# Fitting an Antibody Fv to a Phage Tail Protein

A surface that mixes carboxylates with small hydrophobic side chains poses two problems for a binder: the charged groups need polar partners to replace water, while the nonpolar patches need close packing. The helices and loops of this site, on a phage tail protein from Hyphomicrobiales, presented both.

Target sequence: MPLIWQNDEIVEVSDEELGPIPGPPPLTVDDYRRAIQAHIDTTARQRNYDSGVTCASYLGSTNTAWAAEATAFVAWRDAVWAHAYTELAAVEAGEREQPTVAEIVDELPAMGWPA

Starting Fv: VH: QVQLQESGAEVMKPGASVKISCKATGYTSKSNGIEWVKQRPGHGLEWIGEILANVGTIYYNEKFKGKATFTADTSSNTAYMQLSSLTSEDSAVYYCARVNKKGGYWGQGTTLTVSS VL: DIELTQSPATLSVTPGDSVSLSCRASQSVYNKLHWYQQKSHESPRLLIKYATELESGIPSRFSGSGSGTDFTLSINSVETEDFGMYFCQQSYQQPFTFGGGTKLEIK

Predicted complex (target, then binder):
Amino acid sequence: MPLIWQNDEIVEVSDEELGPIPGPPPLTVDDYRRAIQAHIDTTARQRNYDSGVTCASYLGSTNTAWAAEATAFVAWRDAVWAHAYTELAAVEAGEREQPTVAEIVDELPAMGWPA
Amino acid sequence: QVQLQESGAEVMKPGASVKISCKATGYTSKSNGIEWVKQRPGHGLEWIGEILANVGTIYYNEKFKGKATFTADTSSNTAYMQLSSLTSEDSAVYYCARVNKKGGYWGQGTTLTVSS
Amino acid sequence: DIELTQSPATLSVTPGDSVSLSCRASQSVYNKLHWYQQKSHESPRLLIKYATELESGIPSRFSGSGSGTDFTLSINSVETEDFGMYFCQQSYQQPFTFGGGTKLEIK
Repeated sequence: MPLIWQNDEIVEVSDEELGPIPGPPPLTVDDYRRAIQAHIDTTARQRNYDSGVTCASYLGSTNTAWAAEATAFVAWRDAVWAHAYTELAAVEAGEREQPTVAEIVDELPAMGWPA
Repeated sequence: QVQLQESGAEVMKPGASVKISCKATGYTSKSNGIEWVKQRPGHGLEWIGEILANVGTIYYNEKFKGKATFTADTSSNTAYMQLSSLTSEDSAVYYCARVNKKGGYWGQGTTLTVSS
Repeated sequence: DIELTQSPATLSVTPGDSVSLSCRASQSVYNKLHWYQQKSHESPRLLIKYATELESGIPSRFSGSGSGTDFTLSINSVETEDFGMYFCQQSYQQPFTFGGGTKLEIK
């Protein structure tokens, strides 16, 4: 049985009720995930890393400055996803109204690069 | 405090295209969102859409798809809106805005006049 | 699209009067409702964000209340600089939409 969001609730609907819904397509979990990943990659580019994956690859770097940056970045990235999953759970529990993509991105933890 | 500075007034012929700029200074949120709004006398305010420049996301009001195109240059902190295939219905004042939990800031408006 | 209906269309008052402006949404927008003032030949100016939060630099005679579908902007003791247009806007569901406005004018 399909479940959908309706009036801030998850409800059970019949296949017959799943006909075309007028208006713009709703935001999906994937829309939020892509925006959060884009923010992570943009943050890595502040220190001239090509992406978040590239920044994280320096964890074992023999250059101590690069290794320190990678360590701080990975801790921050993990905090970003921890926040995102916490807020998703709050929305699913009805404890929070569904945010816009901009709202979720703007409330993510700030990155603190080492000196 | 955020300030938004739009490009100057434009007079255009039907069928032309125009590109309006919006340069932001001051605080920039993580998403770096810029919204665009149209105002005609007697028609109120219409939301055209928004660009989240730092995450590459663009939203268009369906009414303006094919009419408006958003771009941004994050290095200069400038957003752009291009309006294509201009008609007299496009004559309006166009605002850029940045509105988030920290505050709401609007450009001074760009007057577009489309006449034959 | 979520329709915002503002009432009344026009309010004629004397400076010193207290007024309330209404905005009704066609469906719940929770607290994602914002109030703007626009004076002749100026950009809109944010007054109230998220239904009740006073924007920095806005006089405390302005206040907002409501949630869901029914929202109110209140101006306690209207001053001469307060005359102009007032719009509500929702930011819950795209496309974001504005109300048709309420004109506040001198009696």

None of these binders was made or assayed, and all structures and binding effects are predictions. Binder residues are marked HC (heavy chain) or LC (light chain) and numbered sequentially along each chain. Each variant was built from and compared with the current lead, initially the starting Fv.

## CDR-H1 and CDR-L1

HC Ser31Thr scored far below the starting design. The serine had packed against target Ala102 and Val105 and hydrogen-bonded to target Asp106 through both backbone and hydroxyl. With threonine, the Fv could not be placed reliably. Because threonine keeps the hydroxyl, the result suggested too little room for its extra methyl group.

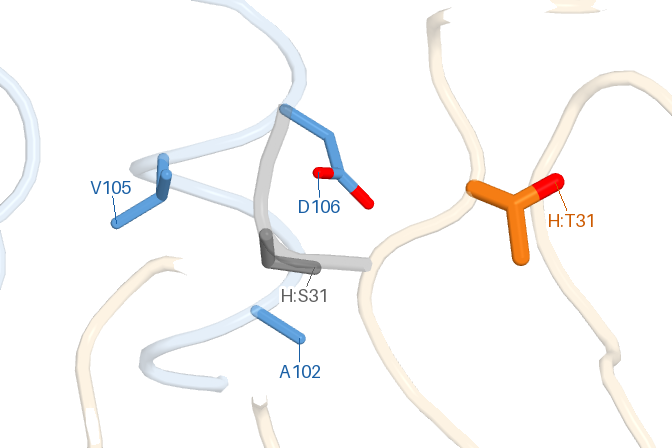
HC Ser31Thr overlaid on the earlier pose, with the old side chain gray, the new one orange, and target Ala102, Val105 and Asp106 blue. Here and below, any dashes link polar atoms that lie close in one sampled model; the text goes by what most predictions agree on, which may be fewer bonds.

HC Ser31Leu was predicted to be strongly deleterious. No dependable binding mode emerged, plausibly because leucine added bulk and offered no hydroxyl to target Asp106.

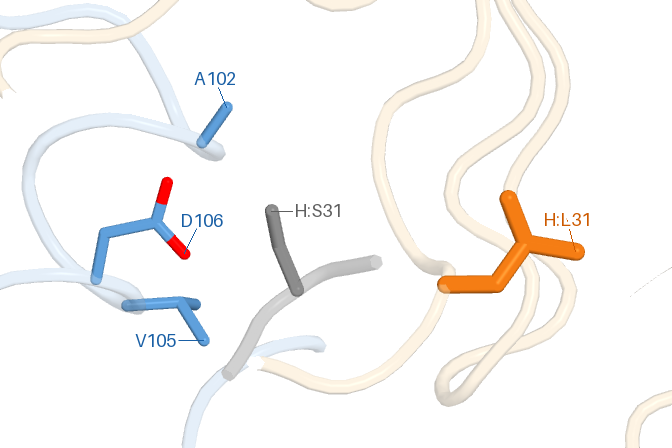
HC Ser31Leu overlaid on the earlier pose beside target Ala102, Val105 and Asp106.

LC Tyr30Val was predicted to be neutral and was not kept. Valine lay against target Glu97 as tyrosine had, while LC Lys32 gained a hydrogen bond to the backbone of target Gln98. The aromatic ring appeared dispensable.

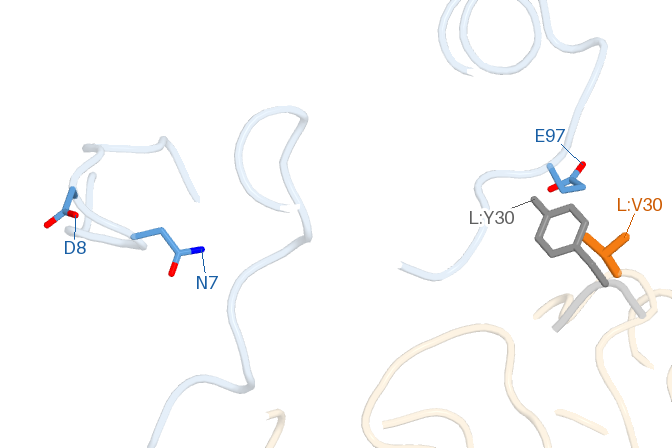
LC Tyr30Val with target Asn7, Asp8 and Glu97.

With HC Ser31Met, the modelled interface deteriorated sharply. The serine's well-defined contacts gave way to an uncertain placement, suggesting that even a flexible, unbranched side chain was too large here.

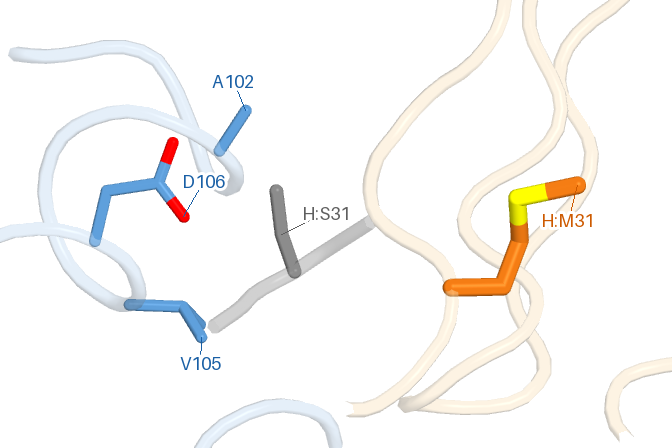
HC Ser31Met overlaid on the earlier pose near target Ala102, Val105 and Asp106.

With HC Lys30Asn, the modelled interface improved greatly, and this variant became the current lead. Lysine had packed against target His39, Val105, Asp106 and Leu108, donating hydrogen bonds to the backbone of the last two. Asparagine kept the packing except at Leu108, preserved the bond from its own backbone to Asp106, and bonded through its side chain to the Val105 backbone.

The short, neutral amide may have suited these backbone groups better than a long, charged chain. The pose also shifted, however: HC Ser31 lost contact with target Ala102, and LC Lys32 gained a bond to the target Gln98 backbone, so the benefit need not have been purely local.

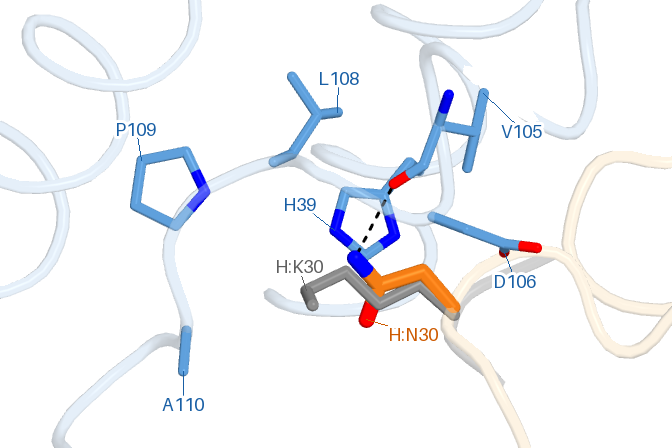
HC Lys30Asn with target His39, Val105, Asp106 and Leu108.

LC Asn31Ser scored below the current lead and was set aside. Asparagine had made no consistent contact, whereas serine hydrogen-bonded to target Glu97 through both backbone and side chain. Meanwhile the Fv moved and HC Tyr59 lost its packing against target Val101, changes that may have outweighed the new bonds.

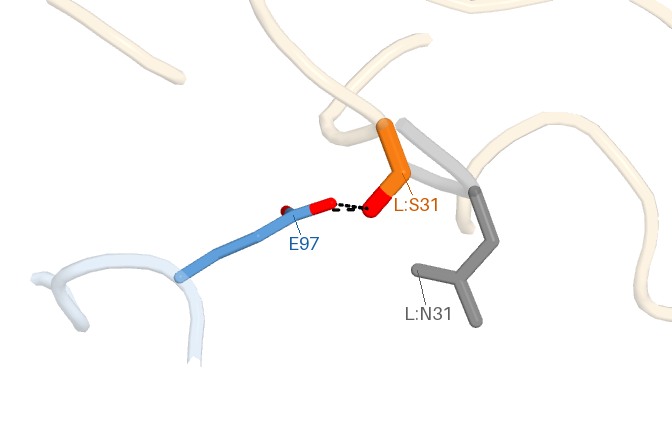
LC Asn31Ser beside target Glu97.

## The heavy-chain loops and CDR-L3

HC Thr57Ile was predicted to be beneficial and joined HC Lys30Asn in the current lead. Threonine had only grazed target Ala35, but isoleucine packed against it in an adjusted pose. The larger, nonpolar side chain probably covered the alanine's methyl group more effectively.

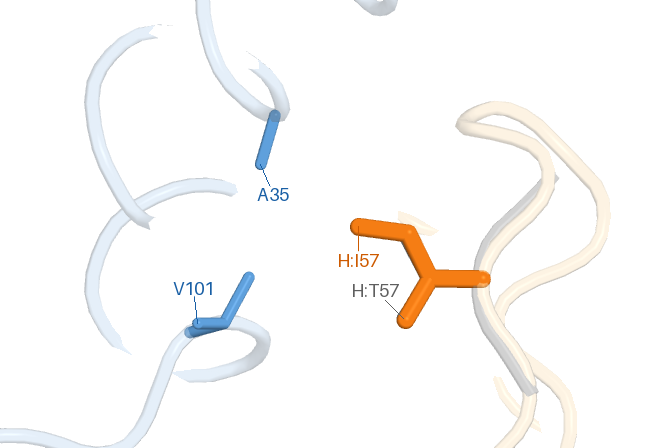
HC Thr57Ile with target Ala35 and Val101, the old binder overlaid on the new pose.

Together, HC Ser31Val and HC Asn100Asp scored far below the current lead. The serine had bonded to target Asp106 and the asparagine had brushed it, but the variant had no reliable placement. Crowding by valine, loss of the hydroxyl and repulsion between aspartates were all possible, and their effects could not be separated.

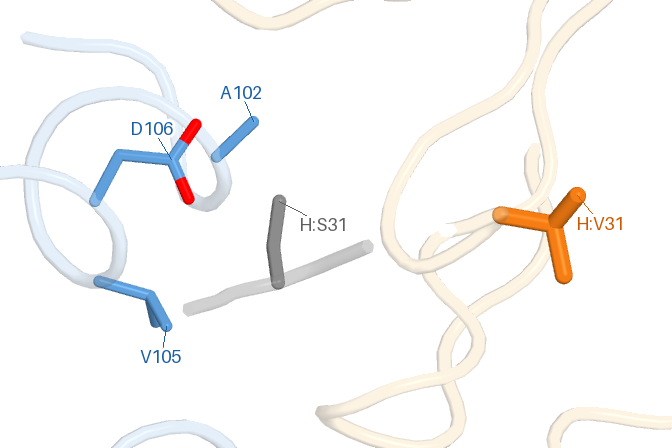
HC Ser31Val overlaid on the earlier pose with target Ala102, Val105 and Asp106.

The modelled interface deteriorated greatly with LC Phe96Pro. Phenylalanine had made only glancing contact with target Thr100, and proline made no persistent contact. So small a loss did not explain the outcome; proline may instead have disturbed CDR-L3 or its packing within the Fv.

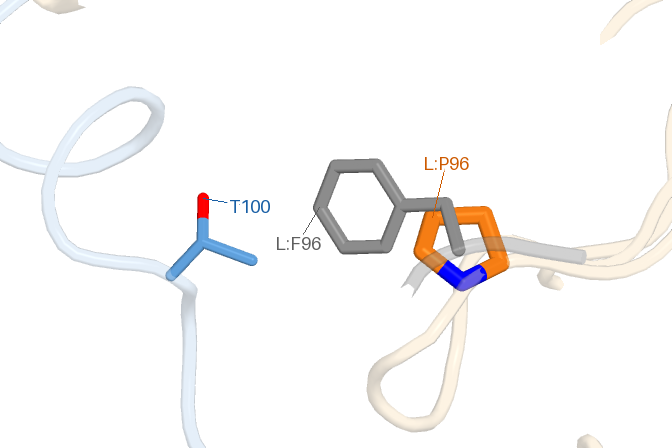
LC Phe96Pro near target Thr100.

## Around target Asp106 and Glu97

HC Ser29Arg was predicted to be strongly deleterious. Serine had both touched and hydrogen-bonded to target Asp106. Arginine kept only the packing, formed no salt bridge despite its opposite charge, and came with a shifted pose. Its long side chain may have been hard to accommodate.

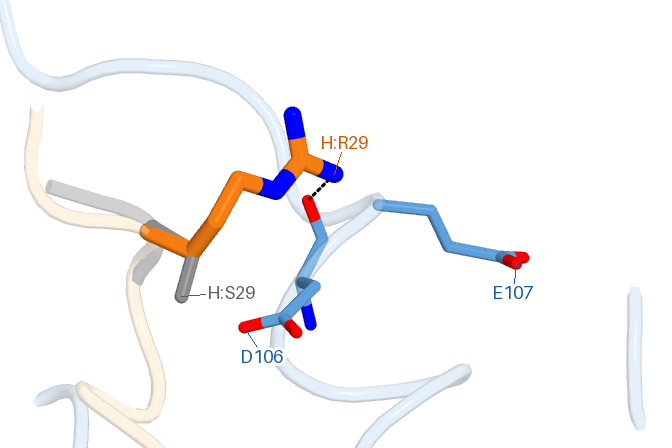
HC Ser29Arg with target Asp106 and Glu107.

HC Ser31Tyr scored far below the current lead. Where serine had fitted against target Val105 and Asp106, tyrosine gave no trustworthy arrangement. Its hydroxyl, at the far end of a large ring, was presumably no substitute.

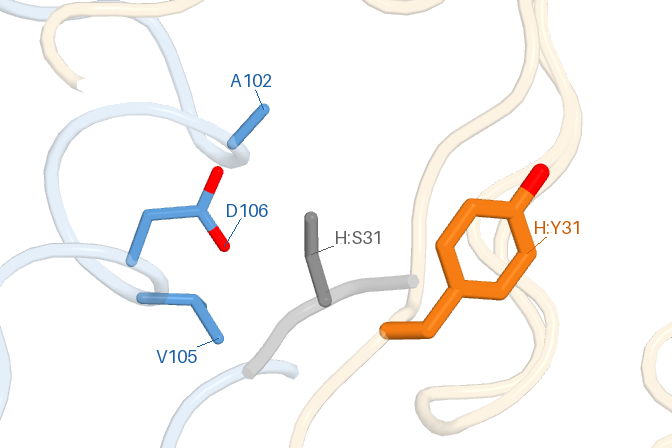
HC Ser31Tyr overlaid on the earlier pose beside target Ala102, Val105 and Asp106.

LC Tyr30Trp scored about level with the current lead and was not adopted. The larger ring retained contact with target Glu97 and also reached target Arg96, but the added surface brought no evident advantage.

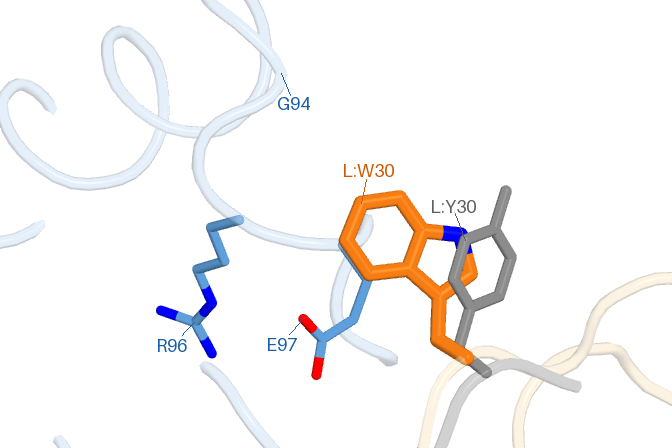
LC Tyr30Trp with target Gly94, Arg96 and Glu97.

For LC Tyr30Phe the prediction was neutral, so tyrosine stayed. Phenylalanine also rested against target Glu97, implying that the phenolic hydroxyl contributed little.

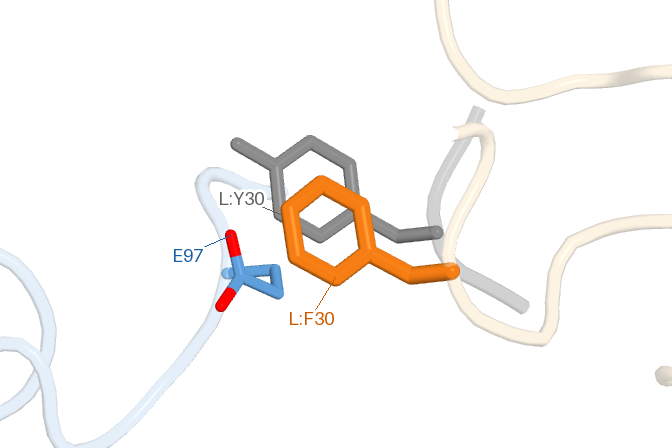
LC Tyr30Phe beside target Glu97.

The pairing of HC Ser31Ala with LC Tyr30Asn was predicted to be deleterious. Alanine kept the packing against target Val105 and the backbone bond to target Asp106 but lacked the hydroxyl bond, and HC Ser29 no longer packed against that aspartate. LC Asn30 still touched target Glu97. The missing hydroxyl was a plausible cause, although neither edit was tried alone.

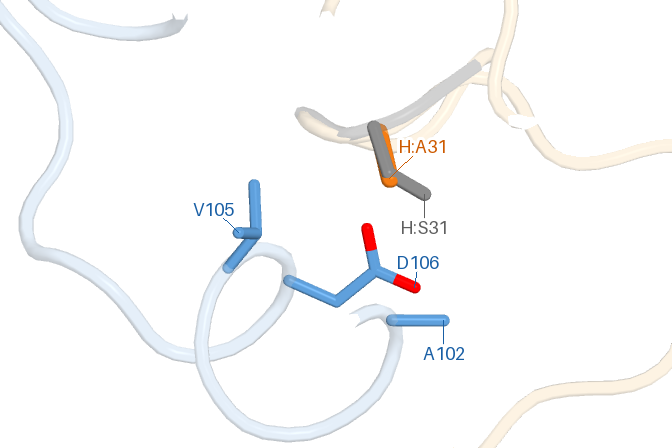
HC Ser31Ala with target Ala102, Val105 and Asp106.

## The target helices and neighbouring loop

When HC Asn54Gln was combined with HC Val55Ile, the modelled interface deteriorated. Glutamine retained the backbone hydrogen bond to target Thr42 and added packing there. Isoleucine kept valine's contacts with target Ala38 and His39 and also reached target Ala35 and Val105. These gains did not explain the decline, though the accompanying shift in pose could have reflected crowding.

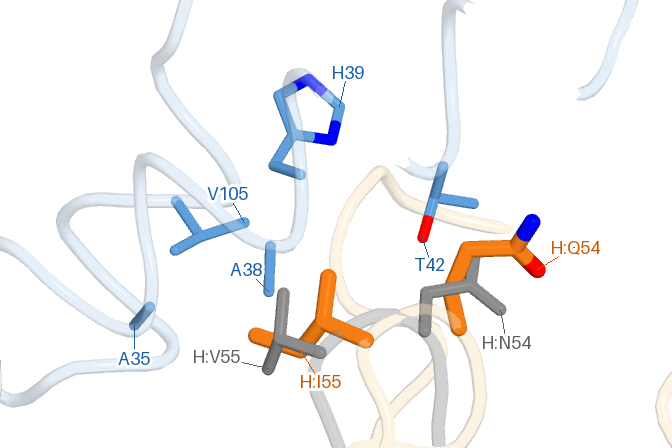
HC Asn54Gln and HC Val55Ile with target Ala35, Ala38, His39, Thr42 and Val105.

A variant carrying HC Ser31Lys and HC Leu52Ile scored far below the current lead. Serine had engaged target Val105 and Asp106, and leucine had covered target Ala102, but no credible complex was now predicted. This resembled other enlargements of HC Ser31, although the contribution of each edit remained unknown.

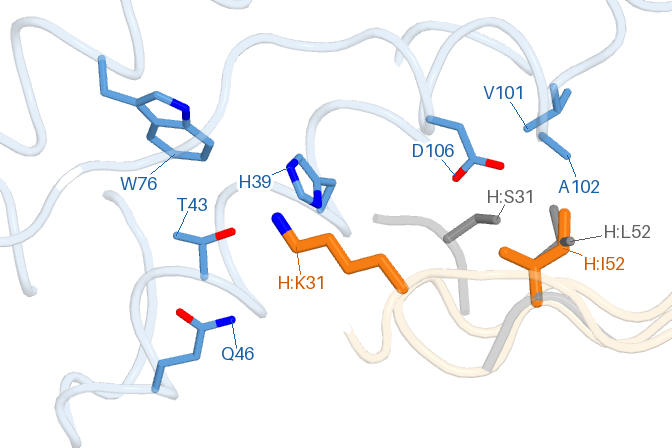
HC Ser31Lys and HC Leu52Ile overlaid on the earlier pose, with target residues including His39, Val101, Ala102 and Asp106.

A variant carrying HC Ser29Pro and LC Asn31Ser scored above the current lead and replaced it. Proline gave up serine's hydrogen bond to target Asp106 but kept the packing. LC Ser31 bonded to target Glu97 through backbone and hydroxyl, the pose shifted, and LC Tyr50 gained packing against target Glu103. Proline may have stiffened CDR-H1 in a useful shape. However, it was never tried alone, and LC Asn31Ser by itself had been deleterious in an earlier lead, so the gain could be assigned only to the pair.

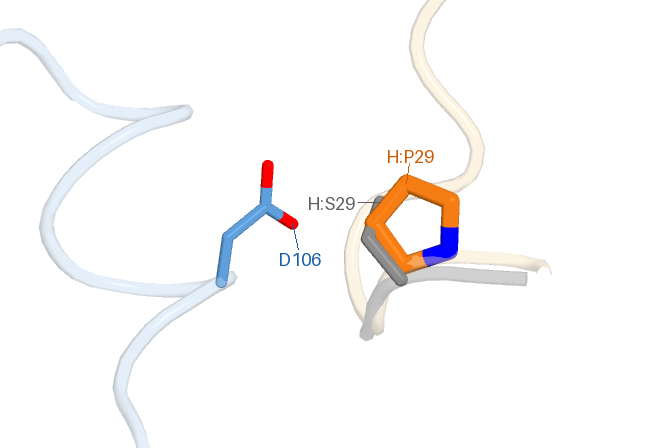
HC Ser29Pro beside target Asp106.

## The whole interface

This last variant was the best overall and scored far above the starting Fv, with a confidently predicted interface. It carried HC Ser29Pro, HC Lys30Asn, HC Thr57Ile and LC Asn31Ser.

Final Fv: VH: QVQLQESGAEVMKPGASVKISCKATGYTPNSNGIEWVKQRPGHGLEWIGEILANVGIIYYNEKFKGKATFTADTSSNTAYMQLSSLTSEDSAVYYCARVNKKGGYWGQGTTLTVSS VL: DIELTQSPATLSVTPGDSVSLSCRASQSVYSKLHWYQQKSHESPRLLIKYATELESGIPSRFSGSGSGTDFTLSINSVETEDFGMYFCQQSYQQPFTFGGGTKLEIK

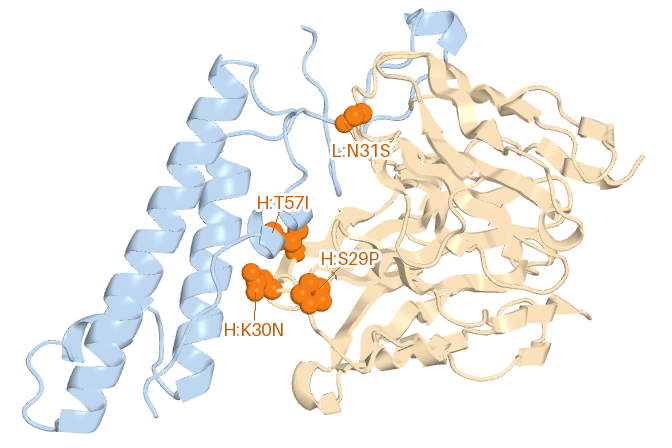
The final complex, with the target pale blue, the binder pale orange and the side chains that differ from the start as orange spheres.

The predictions favored a compact CDR-H1 against target Val105 and Asp106: a small hydroxyl-bearing serine at HC 31, and asparagine at HC 30 to bond with the target backbone. In CDR-H2 they favored hydrophobic isoleucine at HC 57 against target Ala35, alongside the retained HC Leu52 and HC Val55. LC Lys32 and LC Tyr50, never edited, supplied a salt bridge and a hydrogen bond to target Glu103, while LC 30 accepted valine or any aromatic tried. Proline at HC 29 and serine at LC 31 were supported only in combination.

The predictions disfavored every larger replacement tried for HC Ser31, arginine at HC 29, proline at LC 96, and joint enlargement of HC 54 and HC 55. On this surface they favored close fit and well-placed polar groups over simply adding contacts or opposite charges.